How does a small helical protein hold on to a surface that is partly oily and partly charged? This site on the CRISPR system Cms protein Csm2, from Thermoflavifilum, mixes aromatic and aliphatic side chains with lysines, arginines and an aspartate. A binder has to cover the nonpolar parts without stranding charges away from water.

The target sequence: MTHSSQNASNQQLRPIPLDLLNRNFNADDIDIFKSWGSNLARSNVKMTQLRKFFSELKRIEADFERLNNRIIFLDPQLAYAAARADKNEAKNKLKELHKALSPLIRSIHEDKNKYKRFVRIFEAIIAYHKAEGGES

The starting binder, an 85-residue minibinder: SELTYEERLAKIEAREERLVKKIRAQAAKDGIPLTERQARMIIRELLDPLADGDDLDIYEIVLMAIEMNADSMPEIFKEVRAAGQ

In silico complex, binder last:
Amino acid sequence: MTHSSQNASNQQLRPIPLDLLNRNFNADDIDIFKSWGSNLARSNVKMTQLRKFFSELKRIEADFERLNNRIIFLDPQLAYAAARADKNEAKNKLKELHKALSPLIRSIHEDKNKYKRFVRIFEAIIAYHKAEGGES
Amino acid sequence: SELTYEERLAKIEAREERLVKKIRAQAAKDGIPLTERQARMIIRELLDPLADGDDLDIYEIVLMAIEMNADSMPEIFKEVRAAGQ
Repeated sequence: MTHSSQNASNQQLRPIPLDLLNRNFNADDIDIFKSWGSNLARSNVKMTQLRKFFSELKRIEADFERLNNRIIFLDPQLAYAAARADKNEAKNKLKELHKALSPLIRSIHEDKNKYKRFVRIFEAIIAYHKAEGGES
Repeated sequence: SELTYEERLAKIEAREERLVKKIRAQAAKDGIPLTERQARMIIRELLDPLADGDDLDIYEIVLMAIEMNADSMPEIFKEVRAAGQ
């Protein structure tokens, strides 16, 4: 009988494909976002732990022409959220999220369409986090 | 432990200076030397001024974030050097 690893924290988190910045999302991509959001919630990650990152993400979106040169700073800002976490479970999951999103952030290269897609990816993940009961 | 305001400020300043030195050493090793002002820009970009909790640890958290992000730091160093303000 398999035990915790089949049902627990290693819920088969799927990589976030880099090519999502270059194409429309299909239903399988939505399942990836749902899996990440659910896993964040079950790992006790709270939206307040991502507040600075999400705030900056939206600030850049609101004034992309002036602020796109700050997109590369999102990478260490997400690492900062992971480094700041106190609880090991949430910290480890935030490190996994940073590893999954870092290549996407680095590939935007100030491209407005790639940035908009990145924002949609992150928003989908946090929407599923909330849907799975991941509140503060 | 409990510190006075002046002791707390002195510890914060000392930790910031050590972090500035580490950032500049890493940037120089990567071939992208930074001034002290430019290194402080990186620290300010990563600090959350609304962050809760114990401010005495915040510079160690910034250092850990930089270390986790070693592969992307050269792009950050270049961006900070290019910022003319």

All structures and binding changes here are computed by a model, not measured. Each round makes substitutions in the reference, the best binder so far, and is compared with it.

In round 1, what does Ile76Val do?

Result: the variant is predicted to bind far worse. Ile76, in the binder's fourth helix, rests on target Ile72, Phe73 and Pro76. Valine is one carbon shorter and may leave that patch underfilled, though the model cannot place the variant reliably.

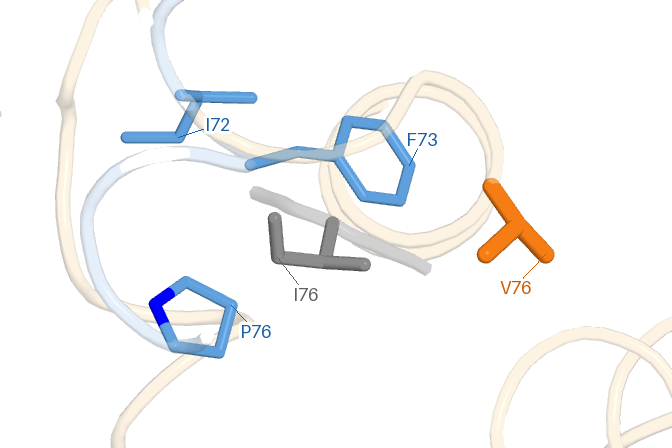
Ile76Val laid onto the reference pose near target Ile72, Phe73 and Pro76, with the old side chain gray, the new one orange and target residues blue. Throughout, dashed lines are the polar contacts of just the one model drawn; the text follows the consensus of the predictions, so the two can differ.

How does Asn69Ser fare in round 2?

Result: predicted binding is much worse, and the pose is uncertain. Asn69, in the third helix, hydrogen-bonds to target Asp75 and His98 and touches Pro76. In this setting, the shorter serine may be unable to span those partners.

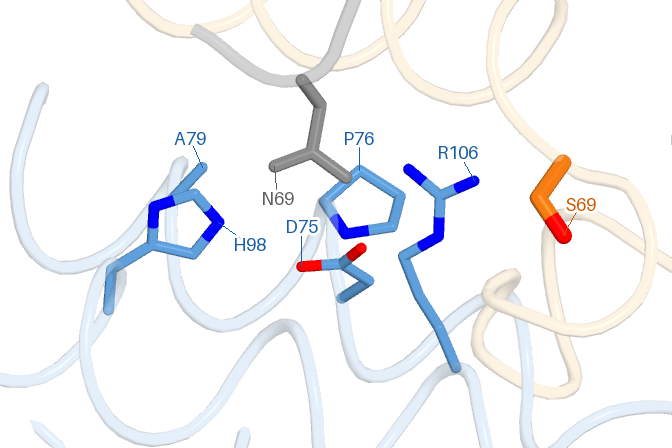
Asn69Ser on the reference pose, near target Asp75, Pro76 and His98.

Round 3 tries Leu46Tyr. What follows?

Result: it is predicted to bind much worse, with no dependable pose. Leu46, in the second helix, lies against target Pro76 while its backbone hydrogen-bonds to target Lys52. A rigid ring may not fit that space.

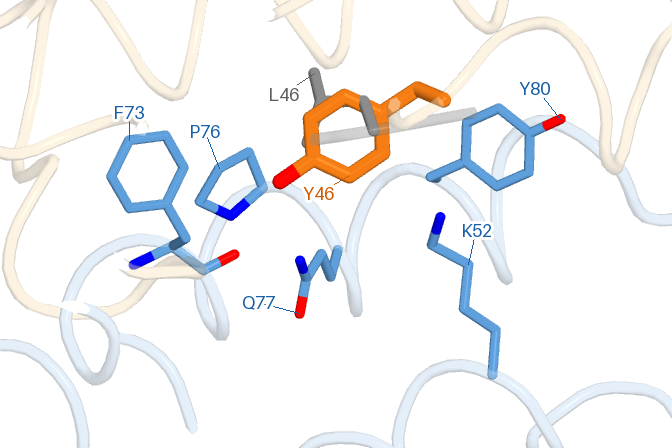
Leu46Tyr on the reference pose, near target Lys52, Phe73 and Pro76.

What about Glu45Asp + Ile58Leu + Val80Glu in round 4?

Result: predicted binding falls sharply, and placement is unreliable. In the reference, Glu45 forms a salt bridge with target Arg70 and leans on Phe73, while Ile58 and Val80 only graze target Tyr80 and Phe73, respectively. No substitution can be singled out.

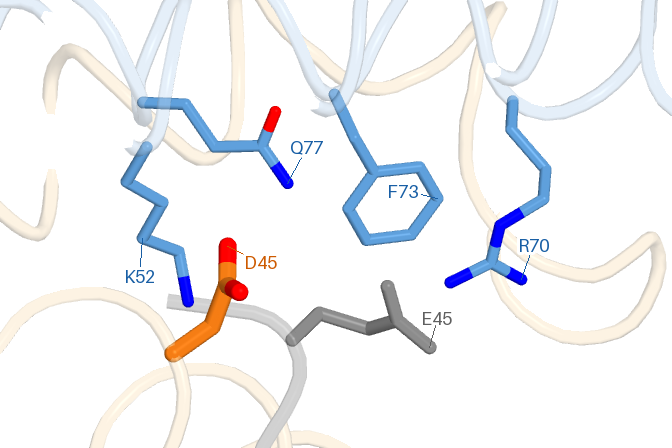
Glu45Asp on the reference pose, near target Arg70, Phe73 and Gln77.

How does Leu46Trp do in round 5?

Result: this variant is predicted to bind far worse and has no settled pose. Tryptophan is bulkier still than tyrosine, and the two outcomes suggest limited room beside target Pro76.

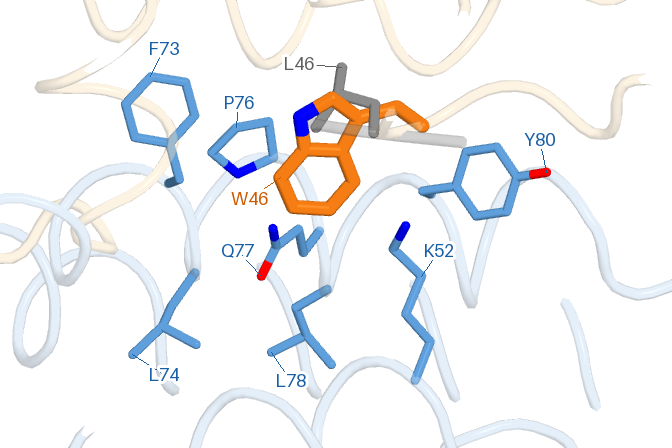
Leu46Trp on the reference pose, near target Phe73, Pro76 and Gln77.

What comes of Ala65Phe in round 6?

Result: much worse binding is predicted, without a trustworthy pose. The methyl group of binder Ala65 meets target Ala79 and Tyr80. A phenyl ring there probably pushes the helices apart.

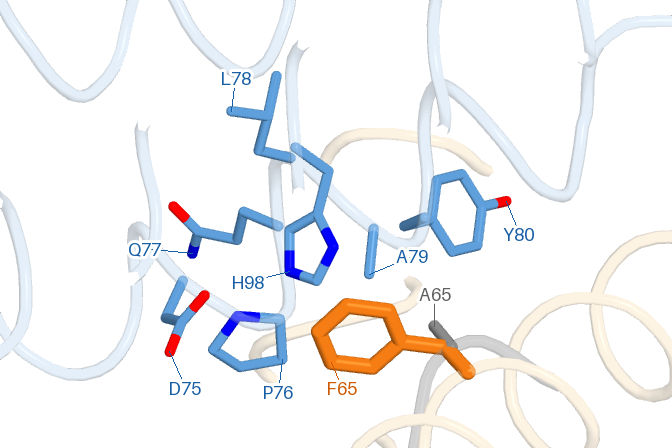
Ala65Phe on the reference pose, near target Ala79 and Tyr80.

Round 7 combines Asp52Ser + Met64Ile + Asn69Phe. What happens?

Result: the combination is predicted to bind far worse, its placement uncertain. Loop residue Asp52 only brushes target Arg84, and Met64 lies on target Ala83. Phenylalanine cannot make Asn69's side-chain hydrogen bonds, but its share of the loss is unknown.

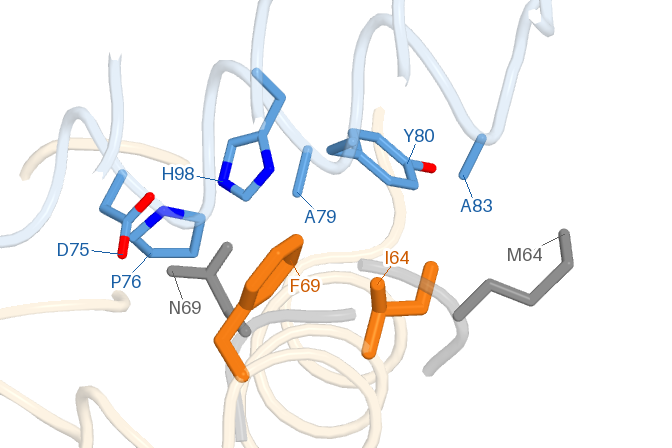
Asn69Phe and Met64Ile, with target Asp75, Pro76, Ala83 and His98.

And Arg44Tyr + Asn69His + Ile76Val in round 8?

Result: predicted binding is far worse, with no reliable pose. Binder Arg44 has no lasting target contact, and histidine alters the polar group facing target Asp75. Ile76Val was costly alone, so little can be learned about the others.

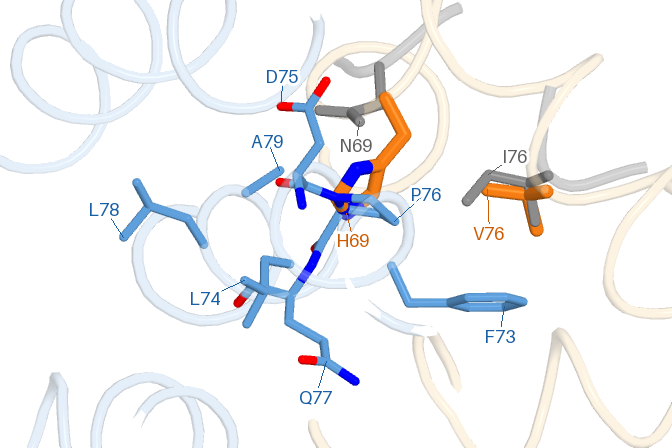
Asn69His and Ile76Val on the reference pose, near target Phe73, Asp75 and Pro76.

In round 9, what is the effect of Asp71Glu?

Result: it is predicted to bind much worse, and the model cannot settle on a placement. Loop residue Asp71 hydrogen-bonds to target Arg106 through its backbone, which glutamate shares, so the contacts do not explain the loss.

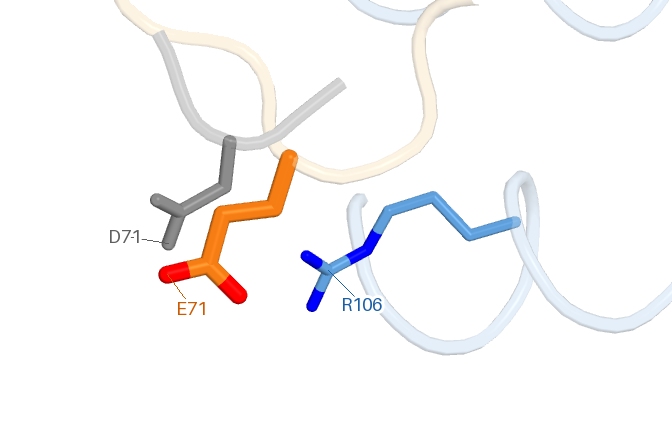
Asp71Glu, with target Arg106.

What does Met64Glu do in round 10?

Result: the variant is predicted to bind far better and becomes the reference. Glutamate keeps methionine's contact with target Ala83 and adds salt bridges to target Lys91 and Lys95, so its long stem and acidic tip seem to suit this spot.

Elsewhere, binder Asp52 gains a hydrogen bond to target Tyr80 and a salt bridge to Arg84. Binder Asn69 loses its hydrogen bond to target Asp75, and binder Glu79 no longer sits near the like charge of target Glu110.

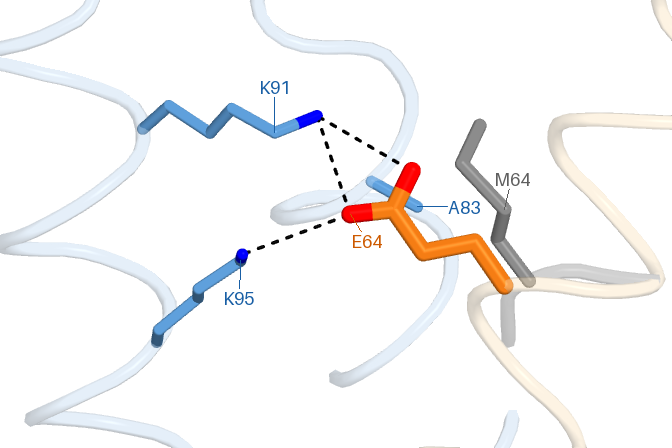
Met64Glu, with target Ala83, Lys91 and Lys95.

How does Leu46Met + Leu47Met + Glu79Asp fare in round 11?

Result: predicted binding drops steeply, leaving the pose in doubt. In the reference, Leu46 covers target Pro76, Gln77 and Tyr80, Leu47 also touches Tyr80, and Glu79 lies on target Ile72 and Phe73. Any of these fits could be disturbed.

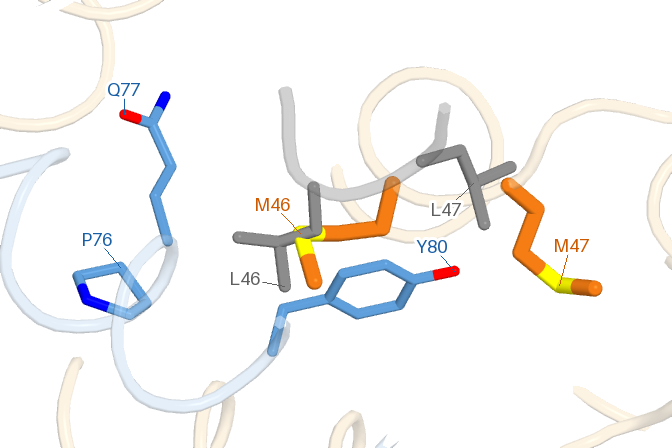
Leu46Met and Leu47Met on the reference pose, near target Pro76, Gln77 and Tyr80.

What about Glu79Met in round 12?

Result: it is predicted to bind about as well, and the reference stays. Methionine keeps the contact with target Ile72 but loses Phe73. The charge at this position appears dispensable.

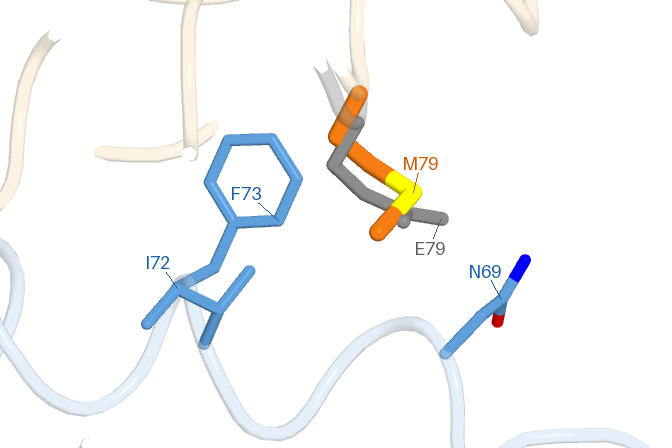
Glu79Met, with target Ile72 and Phe73.

Round 13 tries Glu45Met. What follows?

Result: predicted binding hardly moves, so the substitution is not kept. Methionine trades the salt bridge with target Arg70 for nonpolar contact, retaining Phe73 and the backbone hydrogen bond to Gln77. Binder Pro49 and Leu50 gain contacts while Leu47, Asp48 and Asp52 lose some, and these shifts may cancel.

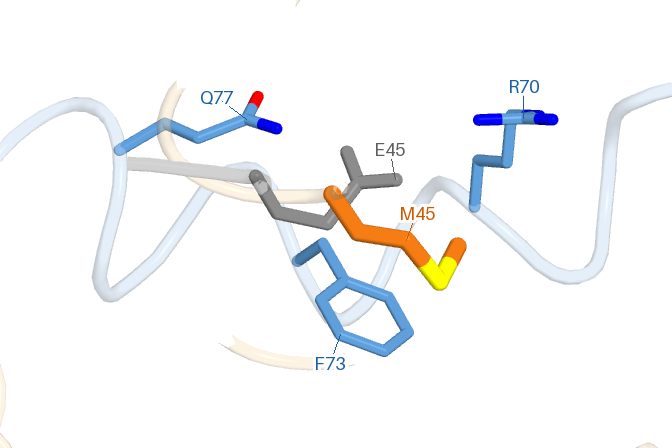
Glu45Met, with target Arg70, Phe73 and Gln77.

What does Glu75Arg do in round 14?

Result: the variant is predicted to bind much the same, and the reference stands. The fourth-helix salt bridge to target Arg106 gives way to hydrogen bonds with that residue's backbone and with target His109, which may compensate.

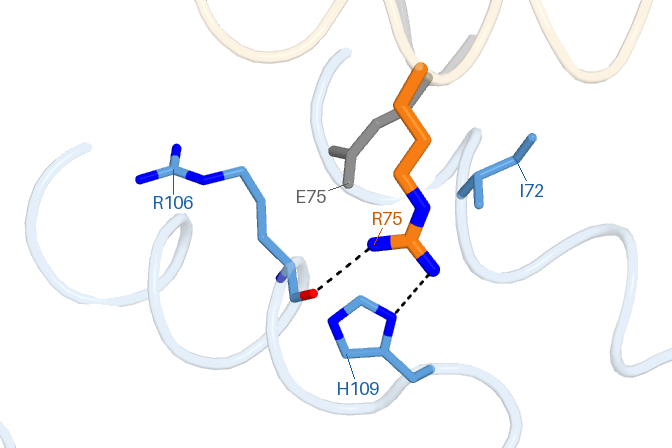
Glu75Arg, with target Arg106 and His109.

How does Asp48Trp + Ser72Glu + Ile76Ala do in round 15?

Result: far worse binding is predicted, with no credible pose. Asp48 pairs with target Arg51 in the reference, and Ser72 hydrogen-bonds to target Asp75, which could repel a glutamate. Alanine trims binder Ile76 further than valine does. Each could contribute.

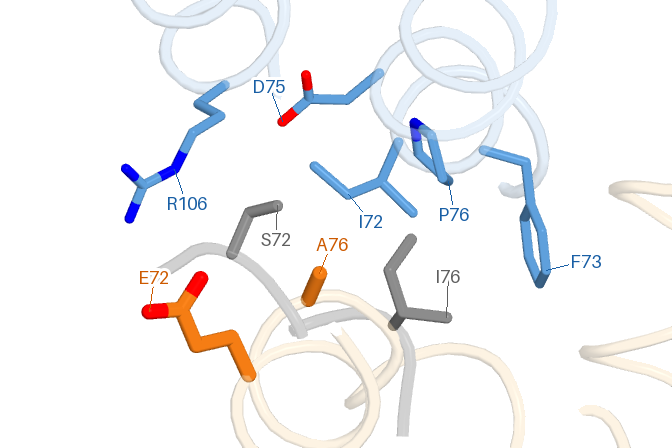
Ser72Glu and Ile76Ala on the reference pose, near target Ile72, Phe73, Asp75 and Arg106.

In round 16, what comes of Ile61Asn?

Result: it is predicted to bind better and becomes the reference. This third-helix position touches target Tyr80, Ala83 and Arg84 both before and after, so its own contacts do not explain the gain.

The neighboring helix shifts its contacts: binder Pro49 meets target Glu56, and Leu50 meets target Lys52 and Phe53. Binder Leu47 and Asp48 let go of Lys52, and Asp52 loses its hydrogen bond to target Tyr80.

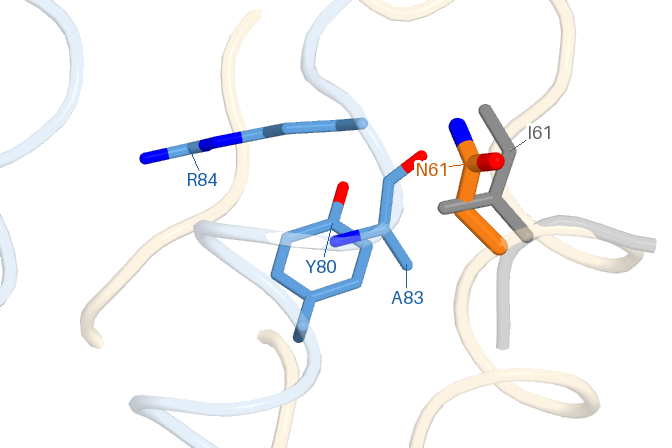
Ile61Asn, with target Tyr80, Ala83 and Arg84.

What about Pro49His in round 17?

Result: the variant is predicted to bind far worse. Histidine keeps proline's contact with target Glu56 and adds hydrogen bonds to Glu56 and Arg59, while binder Glu75 regains its salt bridge to target Arg106. Binder Leu47 leaves target Tyr80, but these changes do not account for so large a drop.

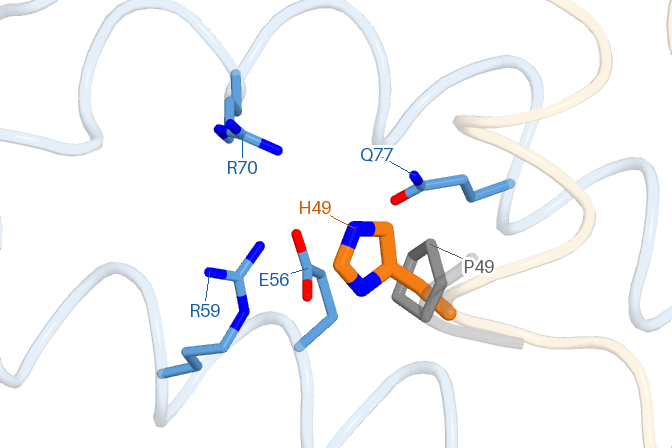
Pro49His, with target Glu56 and Arg59.

Round 18 combines Pro49Val + Ile58Asp + Asn69Ser. What happens?

Result: the combination is predicted to bind far better and becomes the reference. Valine lies on target Phe73, whereas proline touched Glu56. Position 58 still only skims target Tyr80. Ser69 hydrogen-bonds to target Asp75 in place of His98 and stays against Pro76.

Binder Leu46 gains contact with target Phe73 and Leu50 with Pro76, while Glu45 loses its polar links to target Arg70 and Gln77. Closer cover of the nonpolar patch may be the reason, but no substitution can take the credit. Asn69Ser alone was costly in round 2, so its effect appears to depend on its surroundings.

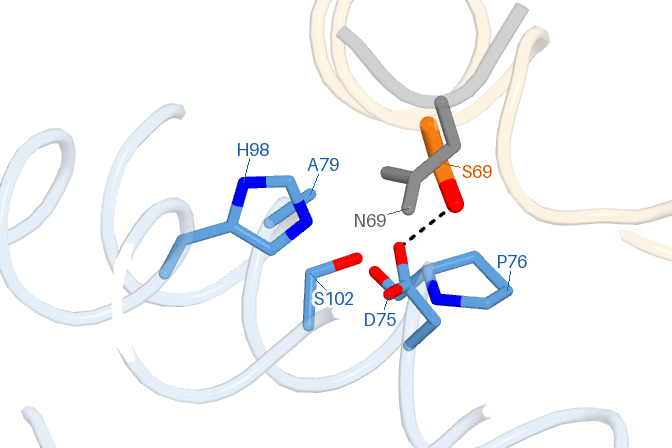
Asn69Ser, with target Asp75, Pro76 and His98.

The best design carries Pro49Val + Ile58Asp + Ile61Asn + Met64Glu + Asn69Ser. It is predicted to bind far better than the starting binder, with a confidently modelled interface.

Its sequence: SELTYEERLAKIEAREERLVKKIRAQAAKDGIPLTERQARMIIRELLDVLADGDDLDDYENVLEAIEMSADSMPEIFKEVRAAGQ

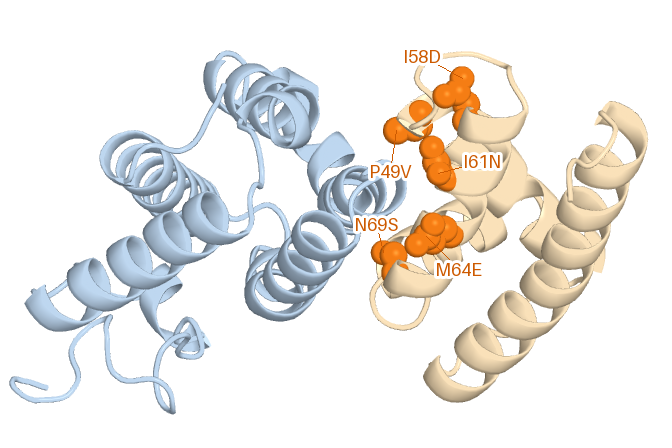
The whole final complex, with the target pale blue, the binder pale orange and side chains that differ from the start as orange spheres.

So what does this target want? The predictions favor aliphatic side chains over its Ile72, Phe73 and Pro76, supplied by binder Leu46, Val49, Leu50 and Ile76. Along the third helix, they favor a small residue at binder position 65, against target Ala79 and Tyr80, flanked by nonpolar Val62 and Met68, with polar Asn61 nearby.

Acids suit the basic rim: binder Glu64 reaches target Lys91 and Lys95, the clearest gain from a single substitution, and binder Asp52 pairs with target Lys52 and Arg84. A small hydrogen-bonding side chain at binder position 69 suits target Asp75, with the choice depending on context. Binder positions 45, 75 and 79 each tolerate losing their negative charge.

The predictions argue against aromatic rings at binder positions 46 and 65, histidine at 49, shortening Ile76 and lengthening Asp71.